Reading a nanobody interface one edit at a time

The surface this nanobody covers is a patchwork of helix, strand and loop, with acidic side chains alongside hydrophobic ones. It belongs to a dinitrogenase iron-molybdenum cofactor biosynthesis domain-containing protein from Planctomycetota. Nothing here is measured; every structure and every effect on binding is predicted.

Target sequence: MKVAIPHWQGRVSPVFDVAGNVMIVEINGGVEQSRQDVVFDVEEPQVRAARLAETGADVLVCGAISWPLEMAVSAAGIEVIPQTCGDVEGVLAAFIDGRLSQGAFLMPGCCGRRRRSRVRRRRGRP

Starting nanobody: QVQLVESGGGLVQAGDSLRLSCAASGRTDGVMRIAWFRQAPGKEREFVAAIARFSGKTYYADSVRGRFTISKDNAKNTVNLRMNSLKSEDTAIYYCAATDKSLPPWKVGPENFDYWGQGTQVTVSS

Numbering runs sequentially along each chain rather than following an antibody scheme. Each trial edits the best binder so far, which I call the working design.

Trial 1 is Arg53→Trp in CDR2, where the arginine only grazes target Glu79. The edit is expected to weaken binding greatly and is dropped. No reliable pose emerges, and losing so marginal a contact hardly explains the result.

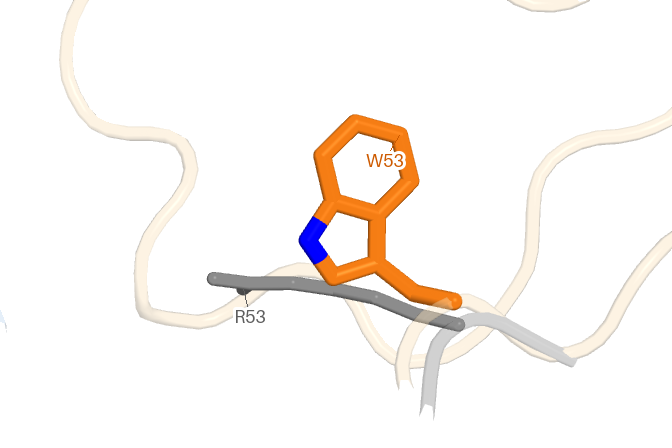
Arg53→Trp overlaid on the earlier pose, with the old side chain gray, the new one orange, and no target residue (otherwise blue) near enough to draw. In every panel, a dashed line is a polar contact in that particular model; the discussion ignores those that don't recur across predictions.

Trial 2 is Phe54→Glu in CDR2. The ring rests on target Met1, Val59 and Phe95, while the backbone hydrogen-bonds to target Glu79. The edited binder is predicted to bind far worse, so Phe54 stays. The variant cannot be placed confidently, plausibly because a charge now faces a hydrophobic patch beside an acid.

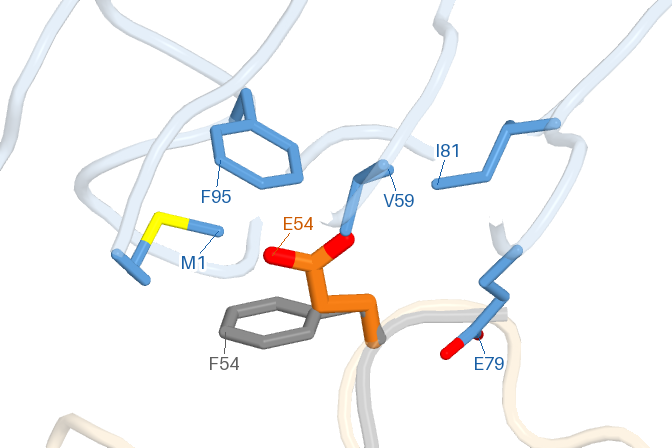
Phe54→Glu on the earlier pose, with target Met1, Val59, Glu79 and Phe95.

Trial 3 is Asp29→Phe + Val108→Thr. Asp29 in CDR1 lies against target Gly29 and hydrogen-bonds to its backbone; Val108 in CDR3 has no steady contact. The pair is flagged for a large predicted affinity loss and discarded. With the pose uncertain and two edits together, neither can take the blame.

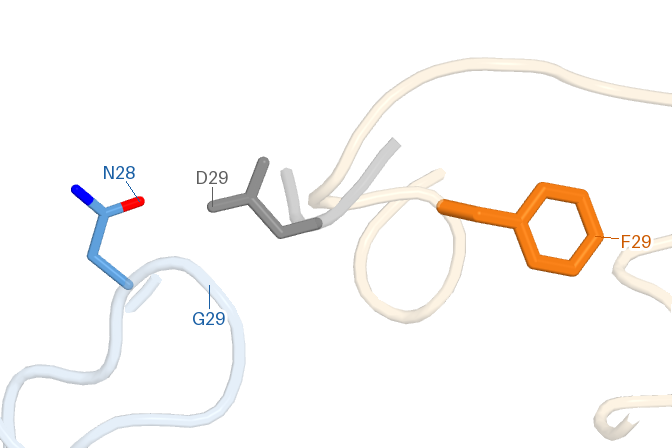
Asp29→Phe on the earlier pose, beside target Asn28 and Gly29.

Trial 4 is Ser102→Asn in CDR3, where the serine hydrogen-bonds to target Asp58. Following this edit, predicted binding is worse than the working design's, so the serine remains. No dependable pose results; perhaps the longer amide cannot reproduce the hydroxyl's geometry.

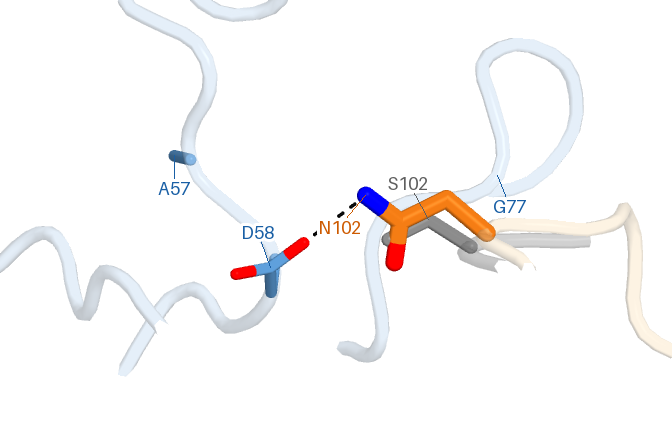
Ser102→Asn with target Ala57, Asp58 and Gly77.

Trial 5 is Asp29→Phe + Arg53→Trp, replacing the aspartate on target Gly29 and the arginine that grazes target Glu79. On this prediction, binding would be much stronger, and the pair enters the working design.

The pose shifts, and Phe29 settles against target Met1, Ile27, Gly29, Gly30 and Ile96. Trp53 finds no lasting partner, and binder Phe54 and Ser55 lose their backbone hydrogen bonds to Glu79. Burying the new ring among hydrophobic side chains is a plausible benefit, but Phe29 fares badly alongside Thr108, as does Trp53 alone. The credit therefore belongs to the combination, and the contacts leave the tryptophan's role unexplained.

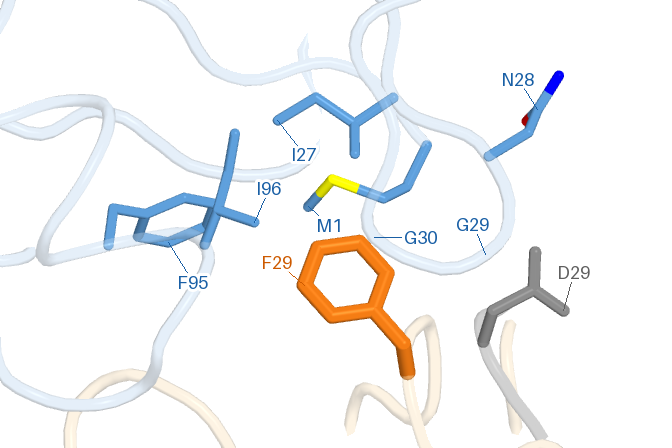
Asp29→Phe among target Met1, Ile27, Gly29, Gly30 and Ile96.

Trial 6 is Ser55→Tyr in CDR2, where the serine sits against target Glu79 and hydrogen-bonds to it. The edit is expected to weaken binding sharply and is left out. Tyrosine reaches target Ile81 and Pro82 instead, and binder Lys57 loses its hydrogen bond to the backbone of target Val80. The new packing apparently cannot repay the lost polar contacts.

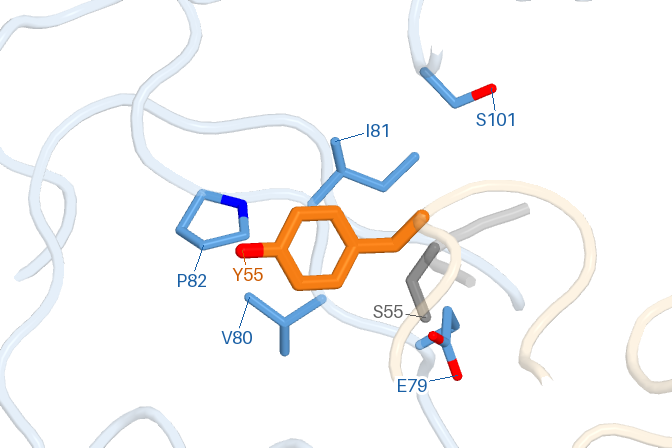
Ser55→Tyr with target Glu79, Val80, Ile81 and Pro82.

Trial 7 is Phe29→Ile + Ala52→Val. Phe29 covers the patch around target Ile27 and Ile96, and Ala52 in CDR2 touches target Glu79. The modelled binder holds the target far worse, so neither edit is kept. There is no trustworthy pose. Isoleucine may cover less surface, or valine may crowd Glu79, but the trial cannot separate these ideas.

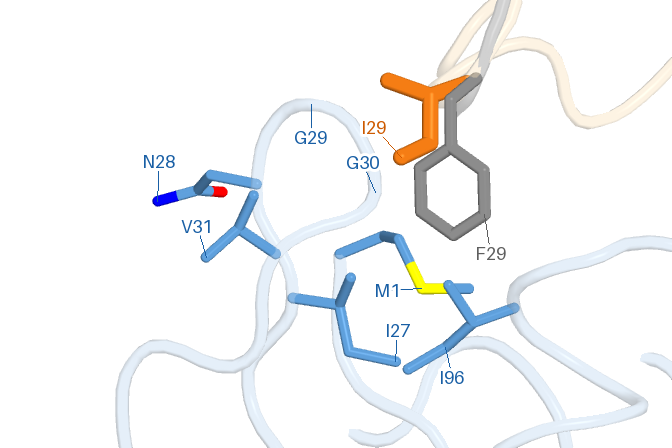
Phe29→Ile on the earlier pose, with target Met1, Ile27, Gly29 and Ile96.

Trial 8 is Leu103→Val in CDR3, where leucine shares a backbone-to-backbone hydrogen bond with target Gly77. The prediction flags a possible no-op for affinity, and leucine stays. Valine only brushes Gly77, which suggests that neither the bond nor the leucine side chain is essential.

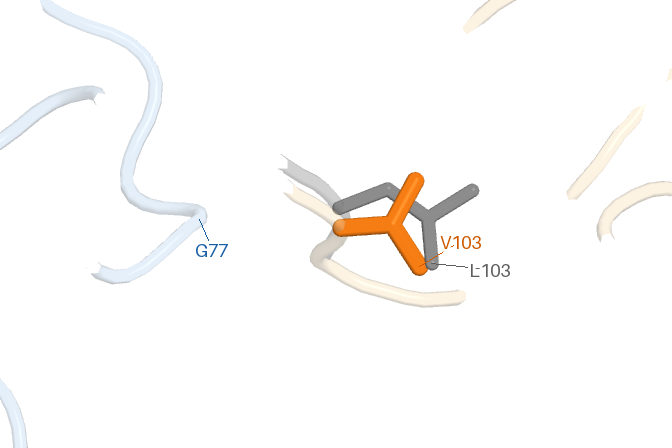
Leu103→Val beside target Gly77.

Trial 9 is Pro104→Asn in CDR3, where proline lies against target Gly77. After this edit, the target is predicted to be bound far worse than by the working design, which stands. The variant has no convincing placement. Proline restricts the backbone and offers a compact nonpolar face, and losing either could matter.

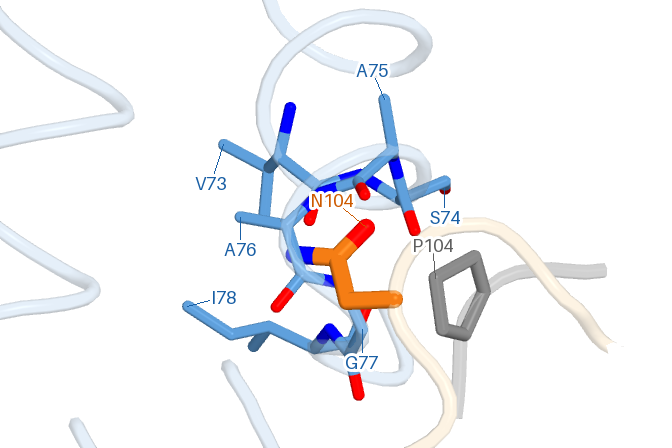
Pro104→Asn on the earlier pose, with target Ser74, Ala75, Ala76 and Gly77.

Trial 10 is Ser55→Tyr + Trp106→Ala. Ser55 hydrogen-bonds to target Glu79, and Trp106 in CDR3 leans on target Ala75. As computed, the pair would make binding much weaker, and it is dropped. No clear pose emerges. Since Tyr55 is already damaging alone, this says little about the tryptophan's worth.

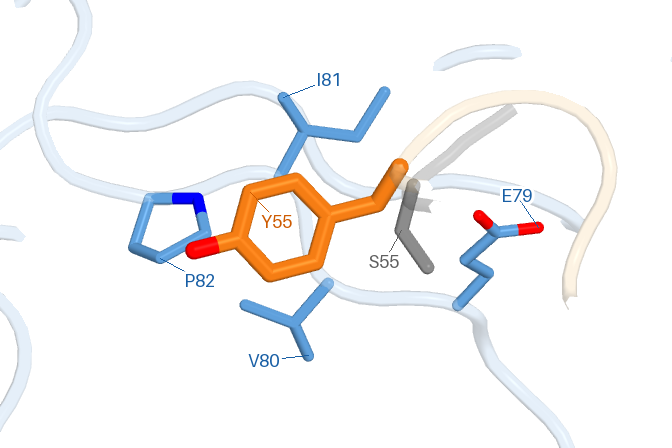
Ser55→Tyr near target Glu79, Val80, Ile81 and Pro82.

Trial 11 is Leu103→Tyr, replacing the leucine whose backbone bonds to target Gly77. The edit is expected to improve binding and joins the working design. The pose shifts, yet tyrosine makes only glancing contact with Gly77, so direct contacts do not explain the gain. The ring may influence how CDR3 sits in a way that leucine and valine do not.

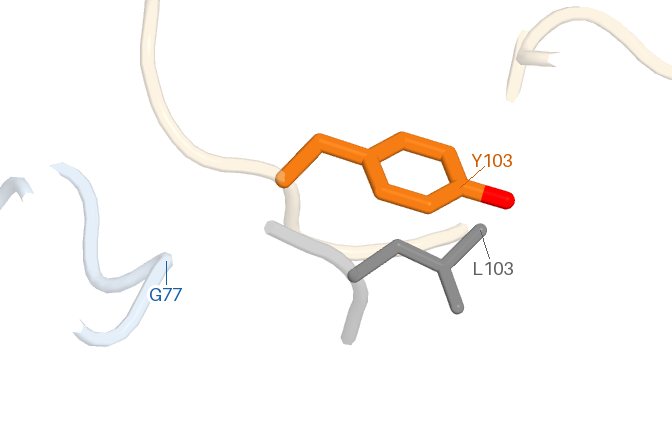
Leu103→Tyr beside target Gly77.

Trial 12 is Pro105→Val in CDR3, where proline rests on target Ser74. This binder is predicted to bind worse, so proline is retained. The pose moves and valine scarcely reaches Ser74. The proline ring probably helps hold the loop against the target helix.

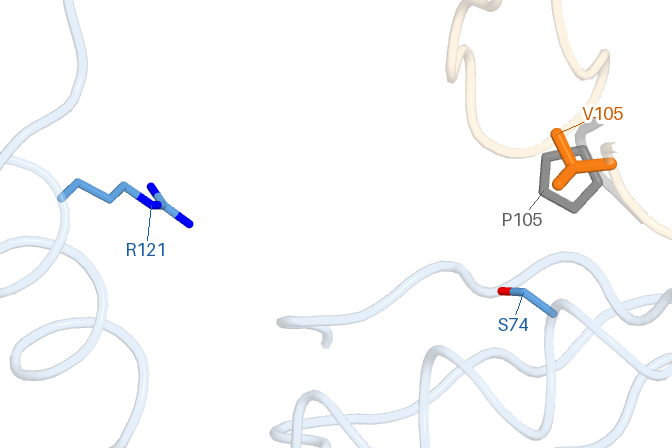
Pro105→Val with target Ser74 and Arg121.

Trial 13 is Tyr103→Asn + Pro104→Val. Tyr103 skims target Gly77, while Pro104 now contacts both target Ala75 and Gly77. The flag here is a large predicted affinity loss, and both edits are discarded. In the altered pose, Asn103 still skims Gly77, but Val104 has no stable contact. That fits a need for proline, as in trial 9, although removing the tyrosine may contribute.

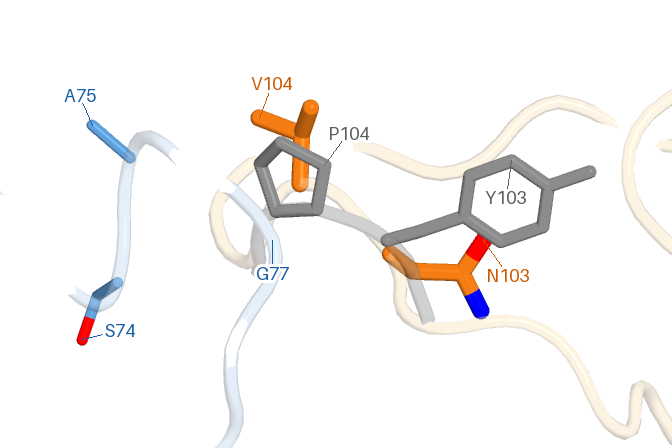
Tyr103→Asn + Pro104→Val with target Ser74, Ala75 and Gly77.

Trial 14 is Met32→Phe in CDR1, where methionine lies against target Asp58 and Val59. Following the edit, modelled binding is worse than the working design's, so methionine stays. Phenylalanine keeps both partners and adds target Met1, but the binder shifts. A rigid ring may fit less comfortably than a flexible chain, even while touching more of the target.

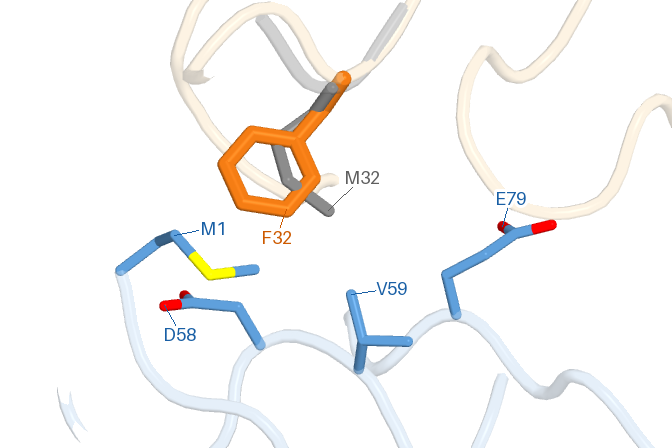
Met32→Phe with target Met1, Asp58, Val59 and Glu79.

Trial 15 is Pro104→Arg + Val108→Tyr. Pro104 sits on target Ala75 and Gly77, and Val108 has no regular partner. On this prediction, binding would be much weaker, so neither edit carries forward. Arginine meets target Ala76 and Gly77 in a shifted pose, while Tyr108 gains no steady contact. Binder Pro105 and Trp106 come away from target Ser74 and Ala75, suggesting that this stretch of CDR3 seats as a unit.

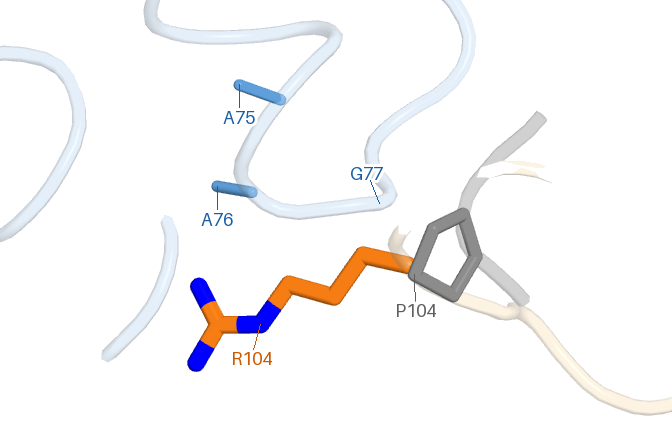
Pro104→Arg with target Ala75, Ala76 and Gly77, the old binder overlaid on the new pose.

Trial 16 is Phe54→Leu + Tyr103→Ile. Phe54 contacts target Met1, Val59 and Phe95, and Tyr103 grazes target Gly77. The pair is expected to weaken binding greatly and is dropped. The pose changes: leucine keeps Val59 and Phe95 but trades Met1 for target Ile81, and Ile103 only brushes Gly77. The loss of either aromatic ring could be responsible.

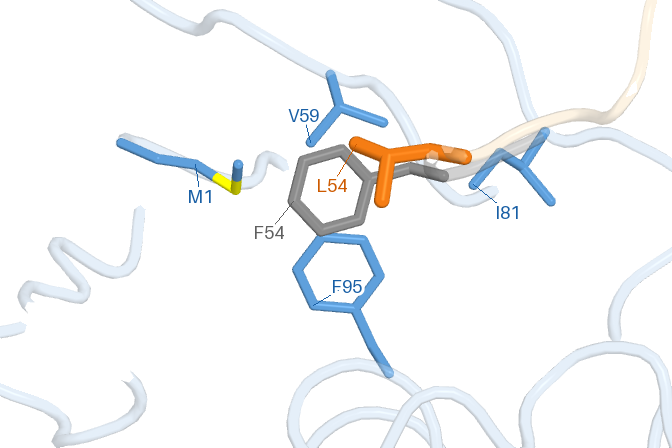
Phe54→Leu with target Met1, Val59, Ile81 and Phe95.

The best design overall is the one from trial 11, carrying Asp29→Phe + Arg53→Trp + Leu103→Tyr. It is predicted to bind far better than the start, with a confidently modelled interface.

Final nanobody: QVQLVESGGGLVQAGDSLRLSCAASGRTFGVMRIAWFRQAPGKEREFVAAIAWFSGKTYYADSVRGRFTISKDNAKNTVNLRMNSLKSEDTAIYYCAATDKSYPPWKVGPENFDYWGQGTQVTVSS

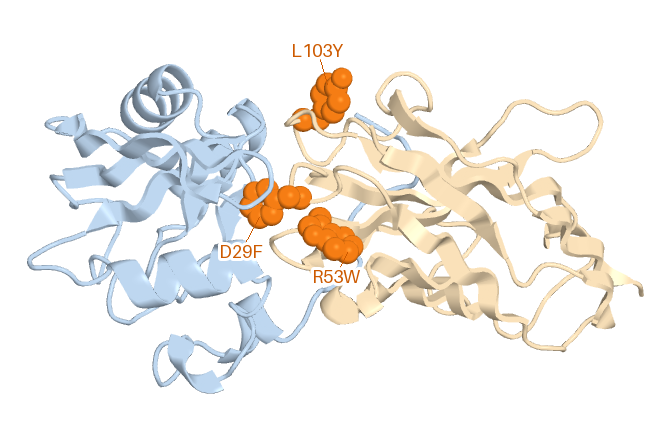
The whole final complex, with the target pale blue, the binder pale orange, and side chains that differ from the start as orange spheres.

For this target, the predictions favor aromatic rings on the hydrophobic surface around its Met1: binder Phe29 toward target Ile27 and Ile96, and binder Phe54 toward target Val59 and Phe95. Phe29 is favored together with binder Trp53, and binder Tyr103 is favored as well, although neither of those two makes substantial contact.

At the target's acidic residues, the predictions favor small hydrogen-bonding side chains, with binder Ser55 on Glu79 and Ser102 on Asp58, and a flexible binder Met32 nearby. Binder Lys57 forms a salt bridge with target Glu70, but no trial edits it. Along the target's Ser74 to Gly77 stretch, the predictions favor the binder's compact, rigid Pro104 and Pro105. Binder Ala52 and Trp106 also sit in the interface, though neither is tested alone.

The things to avoid, on these predictions, are a negative charge at binder position 54, bulkier replacements for the two serines, a ring at 32, and the removal of either proline.